Engineer: Two sequences to start with. The target is an HTH arsR-type domain-containing protein from Bacillota.
Target: MDNREKQKYILRAEVFKALSSPVRLAIVDYLEERERCVCEIVEYLGEKQSSVSRHLATLRNAGIVETKKEGLNIYYRLKTPCVSSFLGCIDAVIKEQHEEKDELIRSL
The starting design is a 67-residue minibinder.
Starting binder: SDFSFDPDELLEEWESMSEDEALELLKELVKEAGGNKEARFQLFNYYLYVNGEGSEEVYELFDDDDD

Computed backbone of the complex, before any changes:
């Protein structure tokens, strides 16, 4: 594997690391409909504001979200809208595993 | 509380500063805001807007709130 090919997988892994959190996945899903301010995200998640802000920084550094100031408010939004397709694929993986486990349990 | 700031002016100042200078100003403003939690979290949000993320020291400034 040459350096250019290796760098591709490093960059992909960084994006997946940023998504590797139930809270950060919930944030991404919540932002799919529209941009949200920090207050809305905090209220939705029921988490402390400092904790939410750490998660948002992780997503922003990975290039998953971006910010915009509108009046007095800072809004977060998804940088790319393709997350629903990606989550659909992940849901299919989870469903397949669940069906395999259910079949095994039923056979006992 | 009587603490107030102009968000547009603060953002312009922070955009012209190094991160170290911006952190020092953040510390001063948090001290001036005192127990005004709303003002402190507004400062926090604006700081992160400019800088993208904070060092652990930044998050510790806002983790000091006792519940």
What does the site look like?

Analyst: Proteins of this family are typically DNA-binding transcriptional repressors. The modelled site mixes three kinds of surface: polar helix residues (target Q49, S50, S53, N61), basic ones (target K48, R54, R60, K69) and greasy patches (target V38, L72, I74). The binder's helix 3 supplies most of the contacts, helix 1 reaches target K69 and L72, and helix 4 and the tail lie near target R54 and K48. Everything here, structures and rankings alike, is computed; no experiment stands behind any of it.

Engineer: The first trial is F44→N/Y59→E. In the starting design, F44 on helix 3 packs against target S50 and S53, and Y59 on helix 4 covers target S53 and R54. How does the pair do?

Analyst: Predicted affinity falls, so the starting design remains the reference. The model gives no trustworthy pose, which leaves no new contacts to read. A plausible reason is that N44 is polar where F44 offered a greasy face, but the two mutations can't be separated.

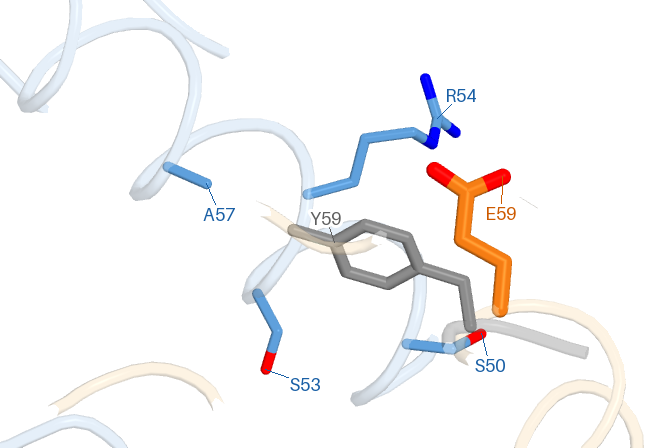
Y59→E in close-up, with the old side chain in gray, the new one in orange, and target S50, S53, R54 and A57 in blue. Only one of the repeated predictions is pictured each time, with dashes for its possible hydrogen bonds; the text goes by what most predictions agree on, which may be fewer bonds.

Engineer: Next is D8→F/E53→L. Binder D8, on helix 1, forms a salt bridge with target K69; E53, in a loop, hydrogen-bonds to target N61.

Analyst: This variant underperforms the reference in silico and is dropped. Its binding pose is too uncertain to interpret. Both mutations replace an acid with a greasy side chain, so the likely cost is the lost pairing with K69, with N61, or with both.

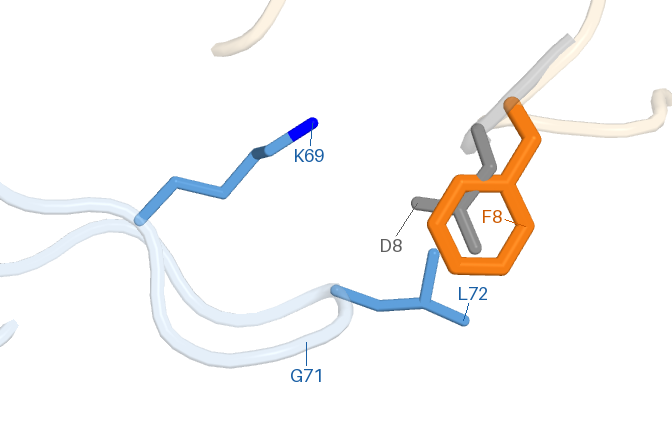
D8→F in close-up, shown with target K69, G71 and L72.

Engineer: Now a triple, F44→M/Y59→D/D67→S. F44 and Y59 have the contacts already described, and D67, near the end of the chain, forms a salt bridge with target K48.

Analyst: It is predicted to be harmless, about level with the reference, which stays in place. The pose shifts. M44 now packs on target Q49, D59 forms a salt bridge with R54, and S67 holds nothing steadily. Binder F5 and Q42 gain packing on L72, and F41's backbone bonds to Q49. Against that, L48 loses its backbone bond to R60, Y49 its packing on K69, and E53 its bond to N61. Gains and losses probably offset each other.

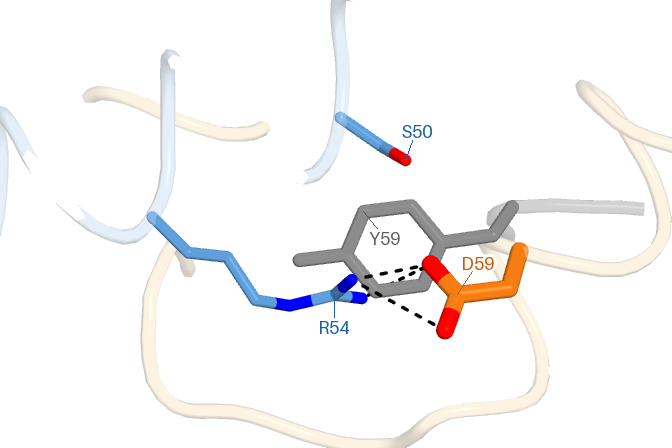
Y59→D in close-up, with the old binder laid onto the new pose, beside target S50 and R54.

Engineer: The next trial is F44→T/Y49→W. Y49 sits on helix 3, packs on target T67, K68, K69 and I74, and makes a backbone hydrogen bond to R60.

Analyst: The double mutant is expected to be a weaker binder, and the reference is unchanged. No reliable pose comes out. Threonine is smaller and more polar than phenylalanine, which may cost packing at 44; whether the bulkier W49 also hurts can't be told from this pair.

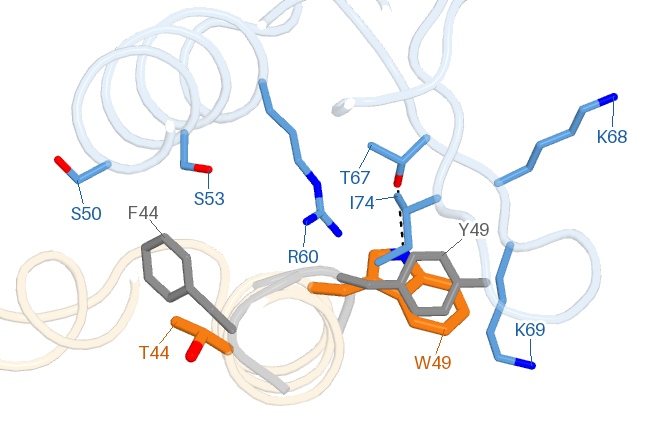
Y49→W and F44→T in close-up, with target S50, S53, R60, T67, K68, K69 and I74.

Engineer: And F44→S/L48→T? L48 is on helix 3, and its listed contact is a backbone hydrogen bond to target R60.

Analyst: That combination is predicted to be harmful, so it isn't carried forward. The modelled placement can't be trusted. Serine is too small and polar to replace phenylalanine's packing on S50 and S53, which may be the main loss, though L48→T could contribute.

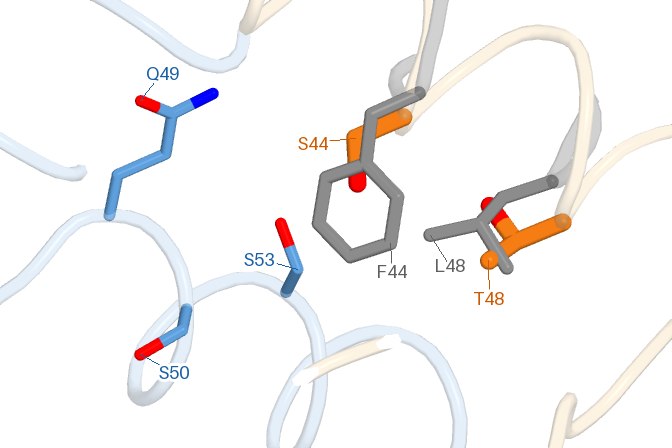
F44→S and L48→T in close-up, with target Q49, S50 and S53.

Engineer: Next, Y49→F/Y59→L. Y49 packs across T67, K68, K69 and I74 of the target, and Y59 lies on S53 and R54.

Analyst: In silico it underperforms, and the reference holds. There is again no dependable pose. Both new side chains are still greasy, so lost greasiness is not the answer. Each lacks tyrosine's hydroxyl, and L59 lacks the ring as well, but the trial doesn't show which change matters.

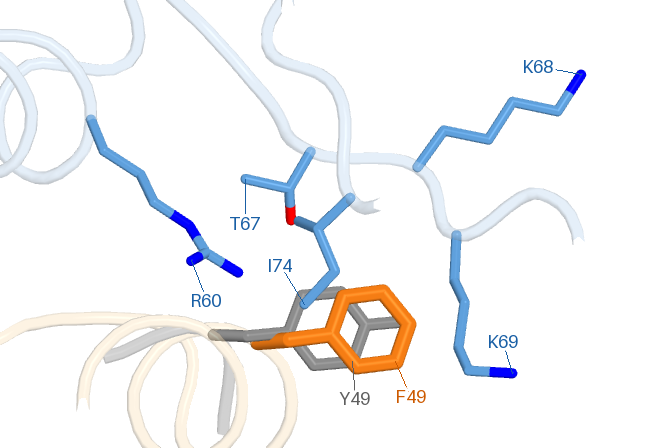
Y49→F in close-up, with target R60, T67, K68, K69 and I74.

Engineer: What about F44→S/Y59→L, two aromatics that both meet target S53?

Analyst: Predicted affinity falls here too, and the variant is set aside. With its pose unresolved, the contacts can't be compared. The simplest inference is that two smaller side chains cover less of the surface around S50, S53 and R54.

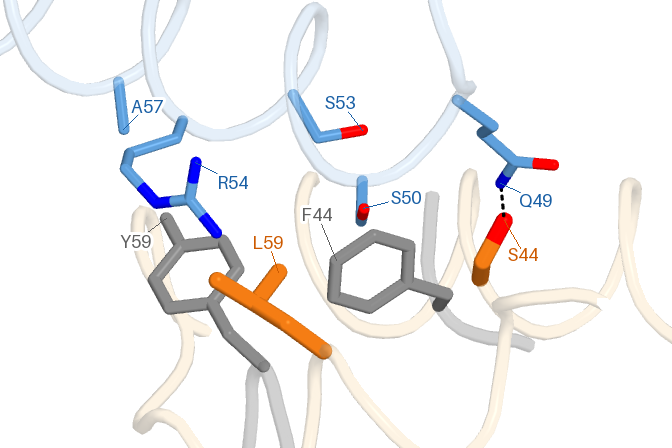
Y59→L and F44→S in close-up, with target Q49, S50, S53, R54 and A57.

Engineer: The next pair is N45→E/Y49→F. N45, on helix 3, packs on target V38; Y49 has the contacts given above.

Analyst: No real change is predicted, and the reference stays. E45 keeps V38 and adds hydrogen bonds to target Q49 and S53. F49 keeps its packing on T67, K68, K69 and I74 but loses the backbone bond to R60, while Y46 gains packing on L72. The new polar contacts at 45 may make up for the lost bond. F49 is evidently tolerable in this company, which puts more suspicion on L59 in the earlier Y49→F trial without proving it.

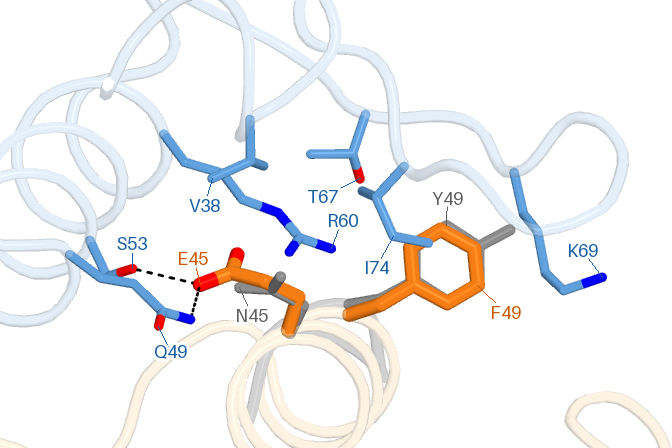
Y49→F and N45→E in close-up, with target V38, Q49, S53, R60, T67, K69 and I74.

Engineer: Now P7→L/F41→L/E56→S. P7 on helix 1 packs on target L72, F41 on helix 3 packs on Q49, and E56 on helix 4 forms a salt bridge with R54.

Analyst: The triple is expected to bind more weakly than the reference, which is kept. The model doesn't settle on a pose. S56 has no charge to offer R54, a likely loss, but the leucines at 7 and 41 may share the blame.

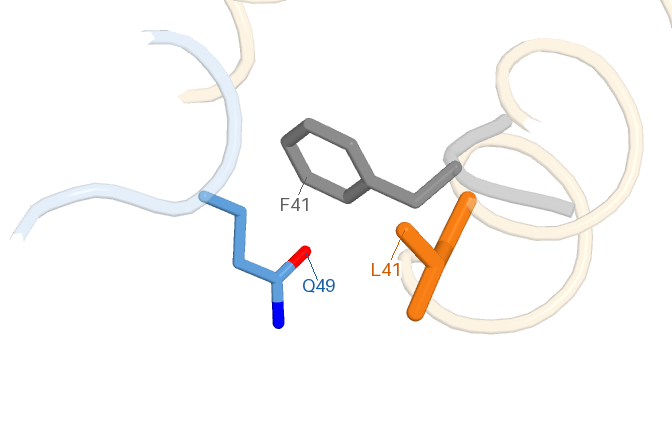
F41→L in close-up, with target Q49.

Engineer: Then P7→M/N45→H, which changes the residues that touch target L72 and V38.

Analyst: It is predicted to be harmful, and neither mutation is kept. No confident placement is available, and the old contacts don't explain the drop: methionine could in principle still pack on L72, and histidine on V38.

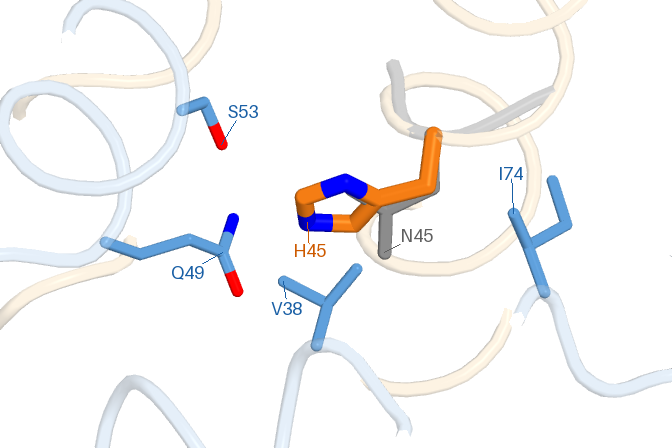
N45→H in close-up, with target V38, Q49, S53 and I74.

Engineer: Next, F41→N/N45→Y/Y49→R, all on helix 3. The old residues meet target Q49, V38, and the T67, K68, K69 and I74 group, with Y49's backbone also bonded to R60.

Analyst: This one ranks below the reference, so its predicted affinity falls. The pose is not reliable. R49 would bring a positive charge close to target K68, K69 and R60, and repulsion is a reasonable suspect, though three mutations changed together.

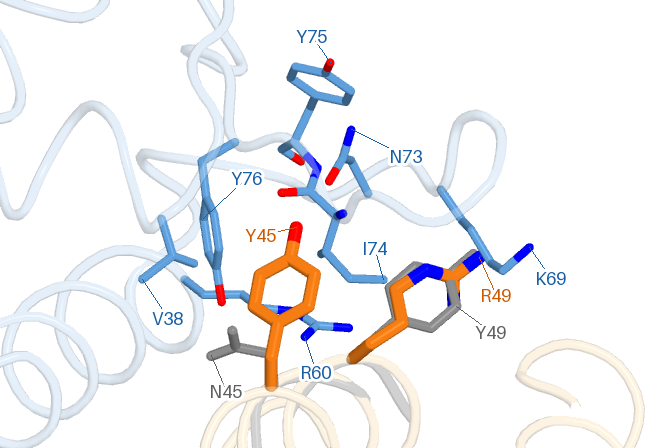
Y49→R and N45→Y in close-up, with the variant laid onto the earlier design's pose, near target V38, R60, K69, N73, I74, Y75 and Y76.

Engineer: How about Y46→M/Y59→L? Y46, on helix 3, uses its side chain to hydrogen-bond to the backbone of target L72 and also packs on I74.

Analyst: The pair underperforms in silico, and the reference survives. Nothing firm can be said about its new contacts. Methionine can pack on I74 but can't replace tyrosine's side-chain hydrogen bond, a probable cost. L59 is present as well, so the blame stays shared.

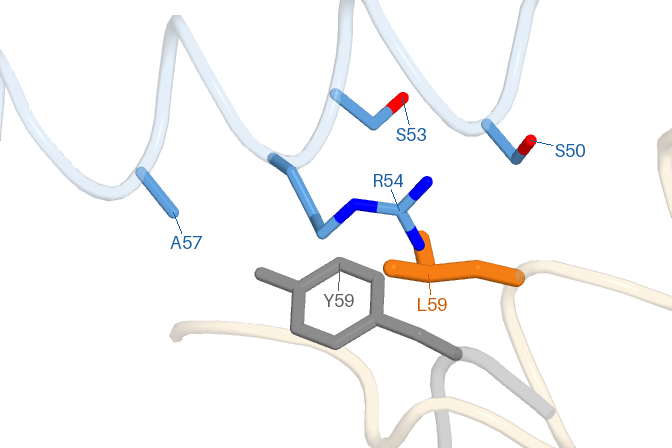
Y59→L in close-up, with target S50, S53, R54 and A57.

Engineer: Next comes N45→Y/E56→Y, at the V38 contact and the R54 salt bridge.

Analyst: A weaker binder is expected, and the reference doesn't move. The model offers no usable pose. Y56 gives up the negative charge that paired with R54, as S56 did, which is the likeliest loss. Y45 has now appeared in two predicted declines, each time in company.

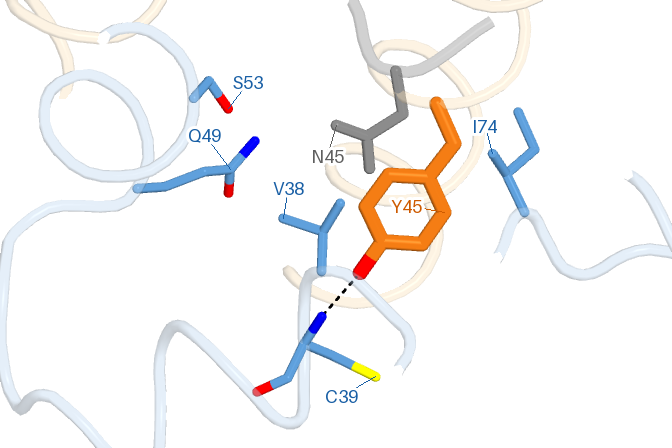
N45→Y in close-up, with target V38, C39, Q49, S53 and I74.

Engineer: Now F44→L/N45→D. F44 still packs on target S50 and S53, and N45 on V38.

Analyst: The predicted gain is large, and this double mutant becomes the new reference. L44 packs on target Q49, and D45 stays on V38. Elsewhere F41's backbone bonds to Q49, Y46 packs on L72, and L48 packs on S53. Leucine keeps position 44 greasy with a smaller side chain than phenylalanine, which may help neighbors settle. The contacts don't fully account for so big a jump, and the two mutations aren't separated.

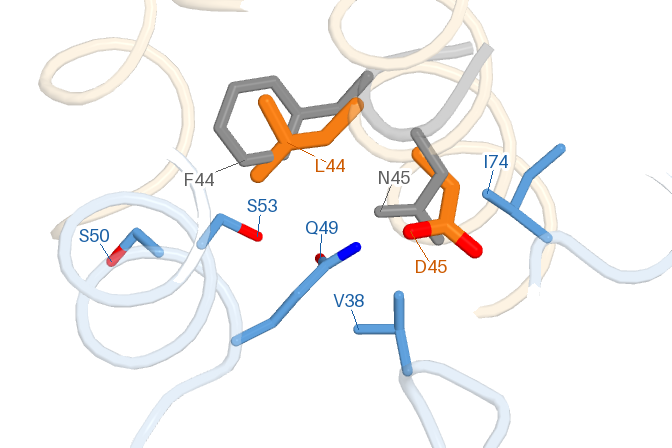
N45→D and F44→L in close-up, with target V38, Q49, S50, S53 and I74.

Engineer: From that reference, the trial is L48→F/D63→Y/D66→Y. L48 packs on S53 and bonds to R60 through its backbone. D63, in the tail, has a backbone bond to K48, a hydrogen bond to S50 and a salt bridge with R54. D66 packs on K48.

Analyst: Predicted affinity drops sharply, and the L44/D45 design remains the reference. The pose is lost to uncertainty. Y63 and Y66 remove two negative charges beside basic K48 and R54, a likely contributor, but F48 can't be cleared.

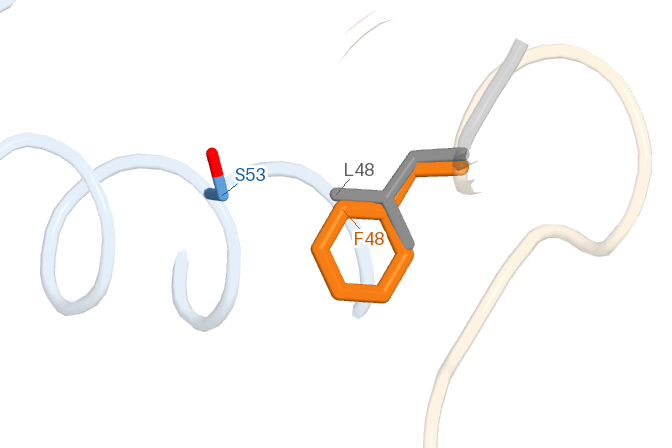
L48→F in close-up, with target S53.

Engineer: Next is D8→E/L11→M, both on helix 1. D8 has its salt bridge with target K69, and L11 packs on the same lysine.

Analyst: This is predicted to be helpful, and both mutations join the reference. E8 keeps the salt bridge and also packs on L72, while M11 still packs on K69. Yet D45 loses its packing on V38, Y46 on L72, and L48 on S53. Glutamate's extra length may explain the added reach to L72, but the contacts as a whole don't explain the gain.

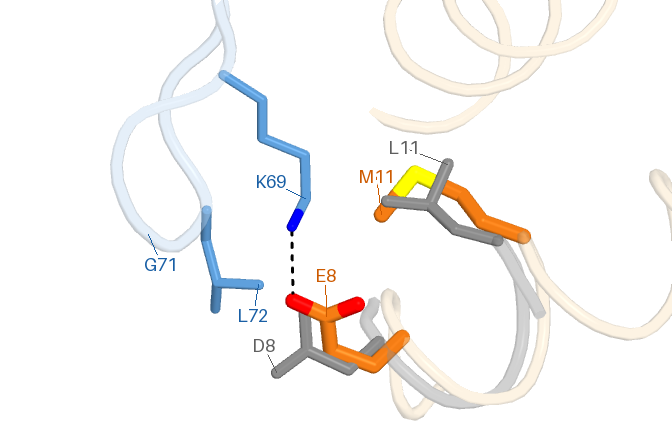
D8→E and L11→M in close-up, with target K69, G71 and L72.

Engineer: Then L44→T/E60→D. L44 packs on target Q49, and E60, on helix 4, only grazes R54.

Analyst: The variant is expected to be a far weaker binder, and the reference stands. Its pose can't be read. E60→D keeps the charge at a marginal contact, so the loss of a greasy side chain at 44 is the likelier cause, though not an isolated one.

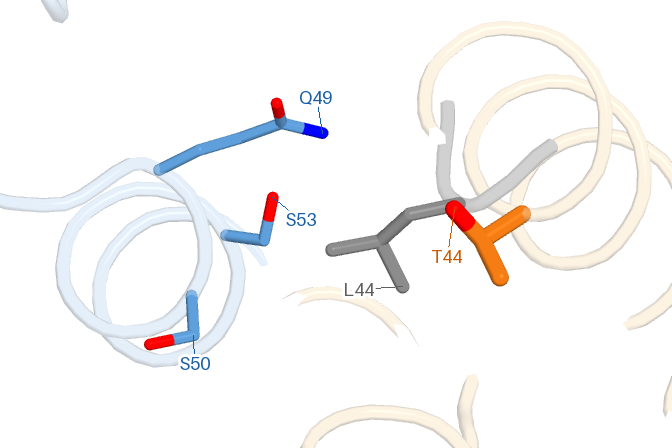
L44→T in close-up, with target Q49, S50 and S53.

Engineer: What of D45→L/Y49→Q? D45 has only light contact with target V38, Q49 and I74, while Y49 packs on T67, K69 and I74.

Analyst: It falls far behind the reference in silico and is rejected. No pose emerges with confidence. Q49 lacks the aromatic ring that covered T67, K69 and I74, a plausible loss, and D45→L removes a charge at the same time.

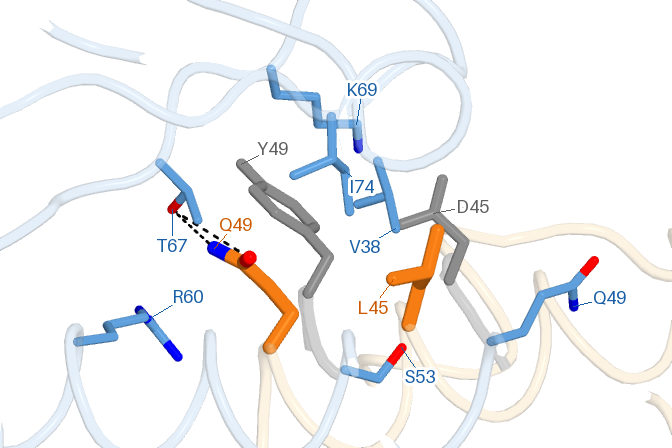
Y49→Q and D45→L in close-up, with target V38, Q49, S53, R60, T67, K69 and I74.

Engineer: Now P7→G/N36→D/L48→D. P7 packs on target L72, N36 is a loop residue with no steady contact, and L48 has its backbone bond to R60.

Analyst: The triple outperforms the reference in silico and replaces it. D48 gains a hydrogen bond to target S53 and keeps the backbone bond to R60. G7 hardly meets L72, and D36 still touches nothing steadily. L44 now packs on S53, Y46 on L72, and E53 on N61. A polar side chain facing S53 is the clearest reason, though the other two mutations can't be ruled out.

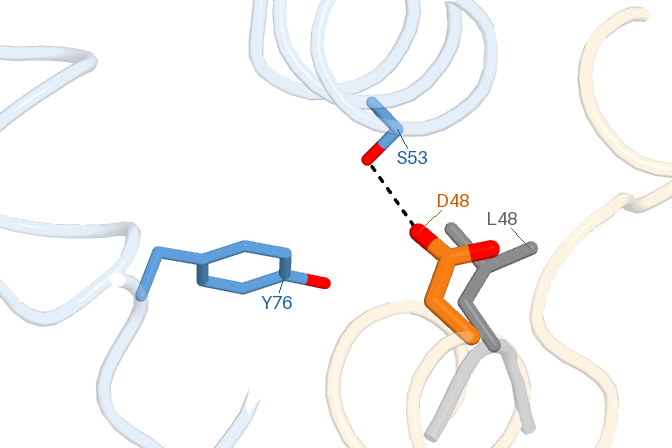
L48→D in close-up, with target S53 and Y76.

Engineer: That was the last trial. Which design leads, and what does it carry?

Analyst: The design from that last trial is the overall best, predicted to be far stronger than the start. It carries P7→G, D8→E, L11→M, N36→D, F44→L, N45→D and L48→D.
Final binder: SDFSFDGEELMEEWESMSEDEALELLKELVKEAGGDKEARFQLLDYYDYVNGEGSEEVYELFDDDDD

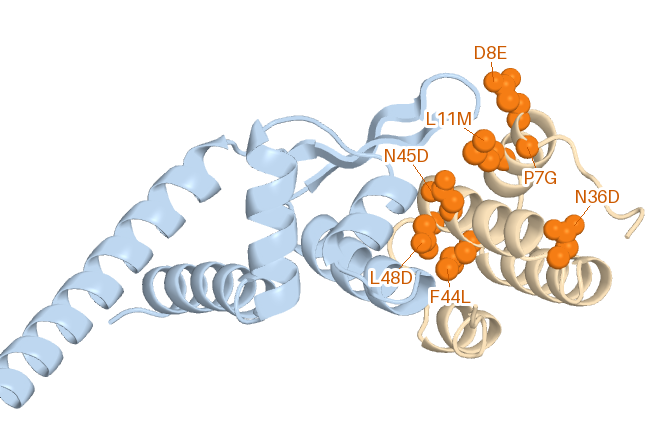
The whole final complex, with the target in pale blue, the binder in pale orange, and the side chains that differ from the start as orange spheres.

Engineer: So what does this target want from a binder?

Analyst: The predictions favor a helix 3 that is greasy at 44, aromatic at 41, 46 and 49, and acidic at 45 and 48. At 44, leucine suits target Q49, S50 and S53; methionine is tolerated, while asparagine, serine and threonine appear only in predicted declines. Y49 covers T67, K69 and I74. Phenylalanine there breaks even once and declines once, and tryptophan, arginine and glutamine all accompany declines. Y46 serves L72 and I74, and F41 serves V38, C39 and Q49.

At 45, aspartate is in the best design and glutamate is neutral, while histidine, tyrosine and leucine go with losses. At 48, aspartate can bond to S53; phenylalanine and threonine sit in weaker variants.

Around that core, the basic residues favor acids: E8 or D8 near K69, E56 for R54, and D63 for K48 and R54. Y59 is the safer choice over S53 and R54, since leucine declines in all three of its trials, though aspartate holds level once. Things to avoid are small polar residues at 44, a positive charge at 49, and the loss of acids at 8, 56 and 63. Nearly all of this comes from combined mutations, so each position's share remains an inference.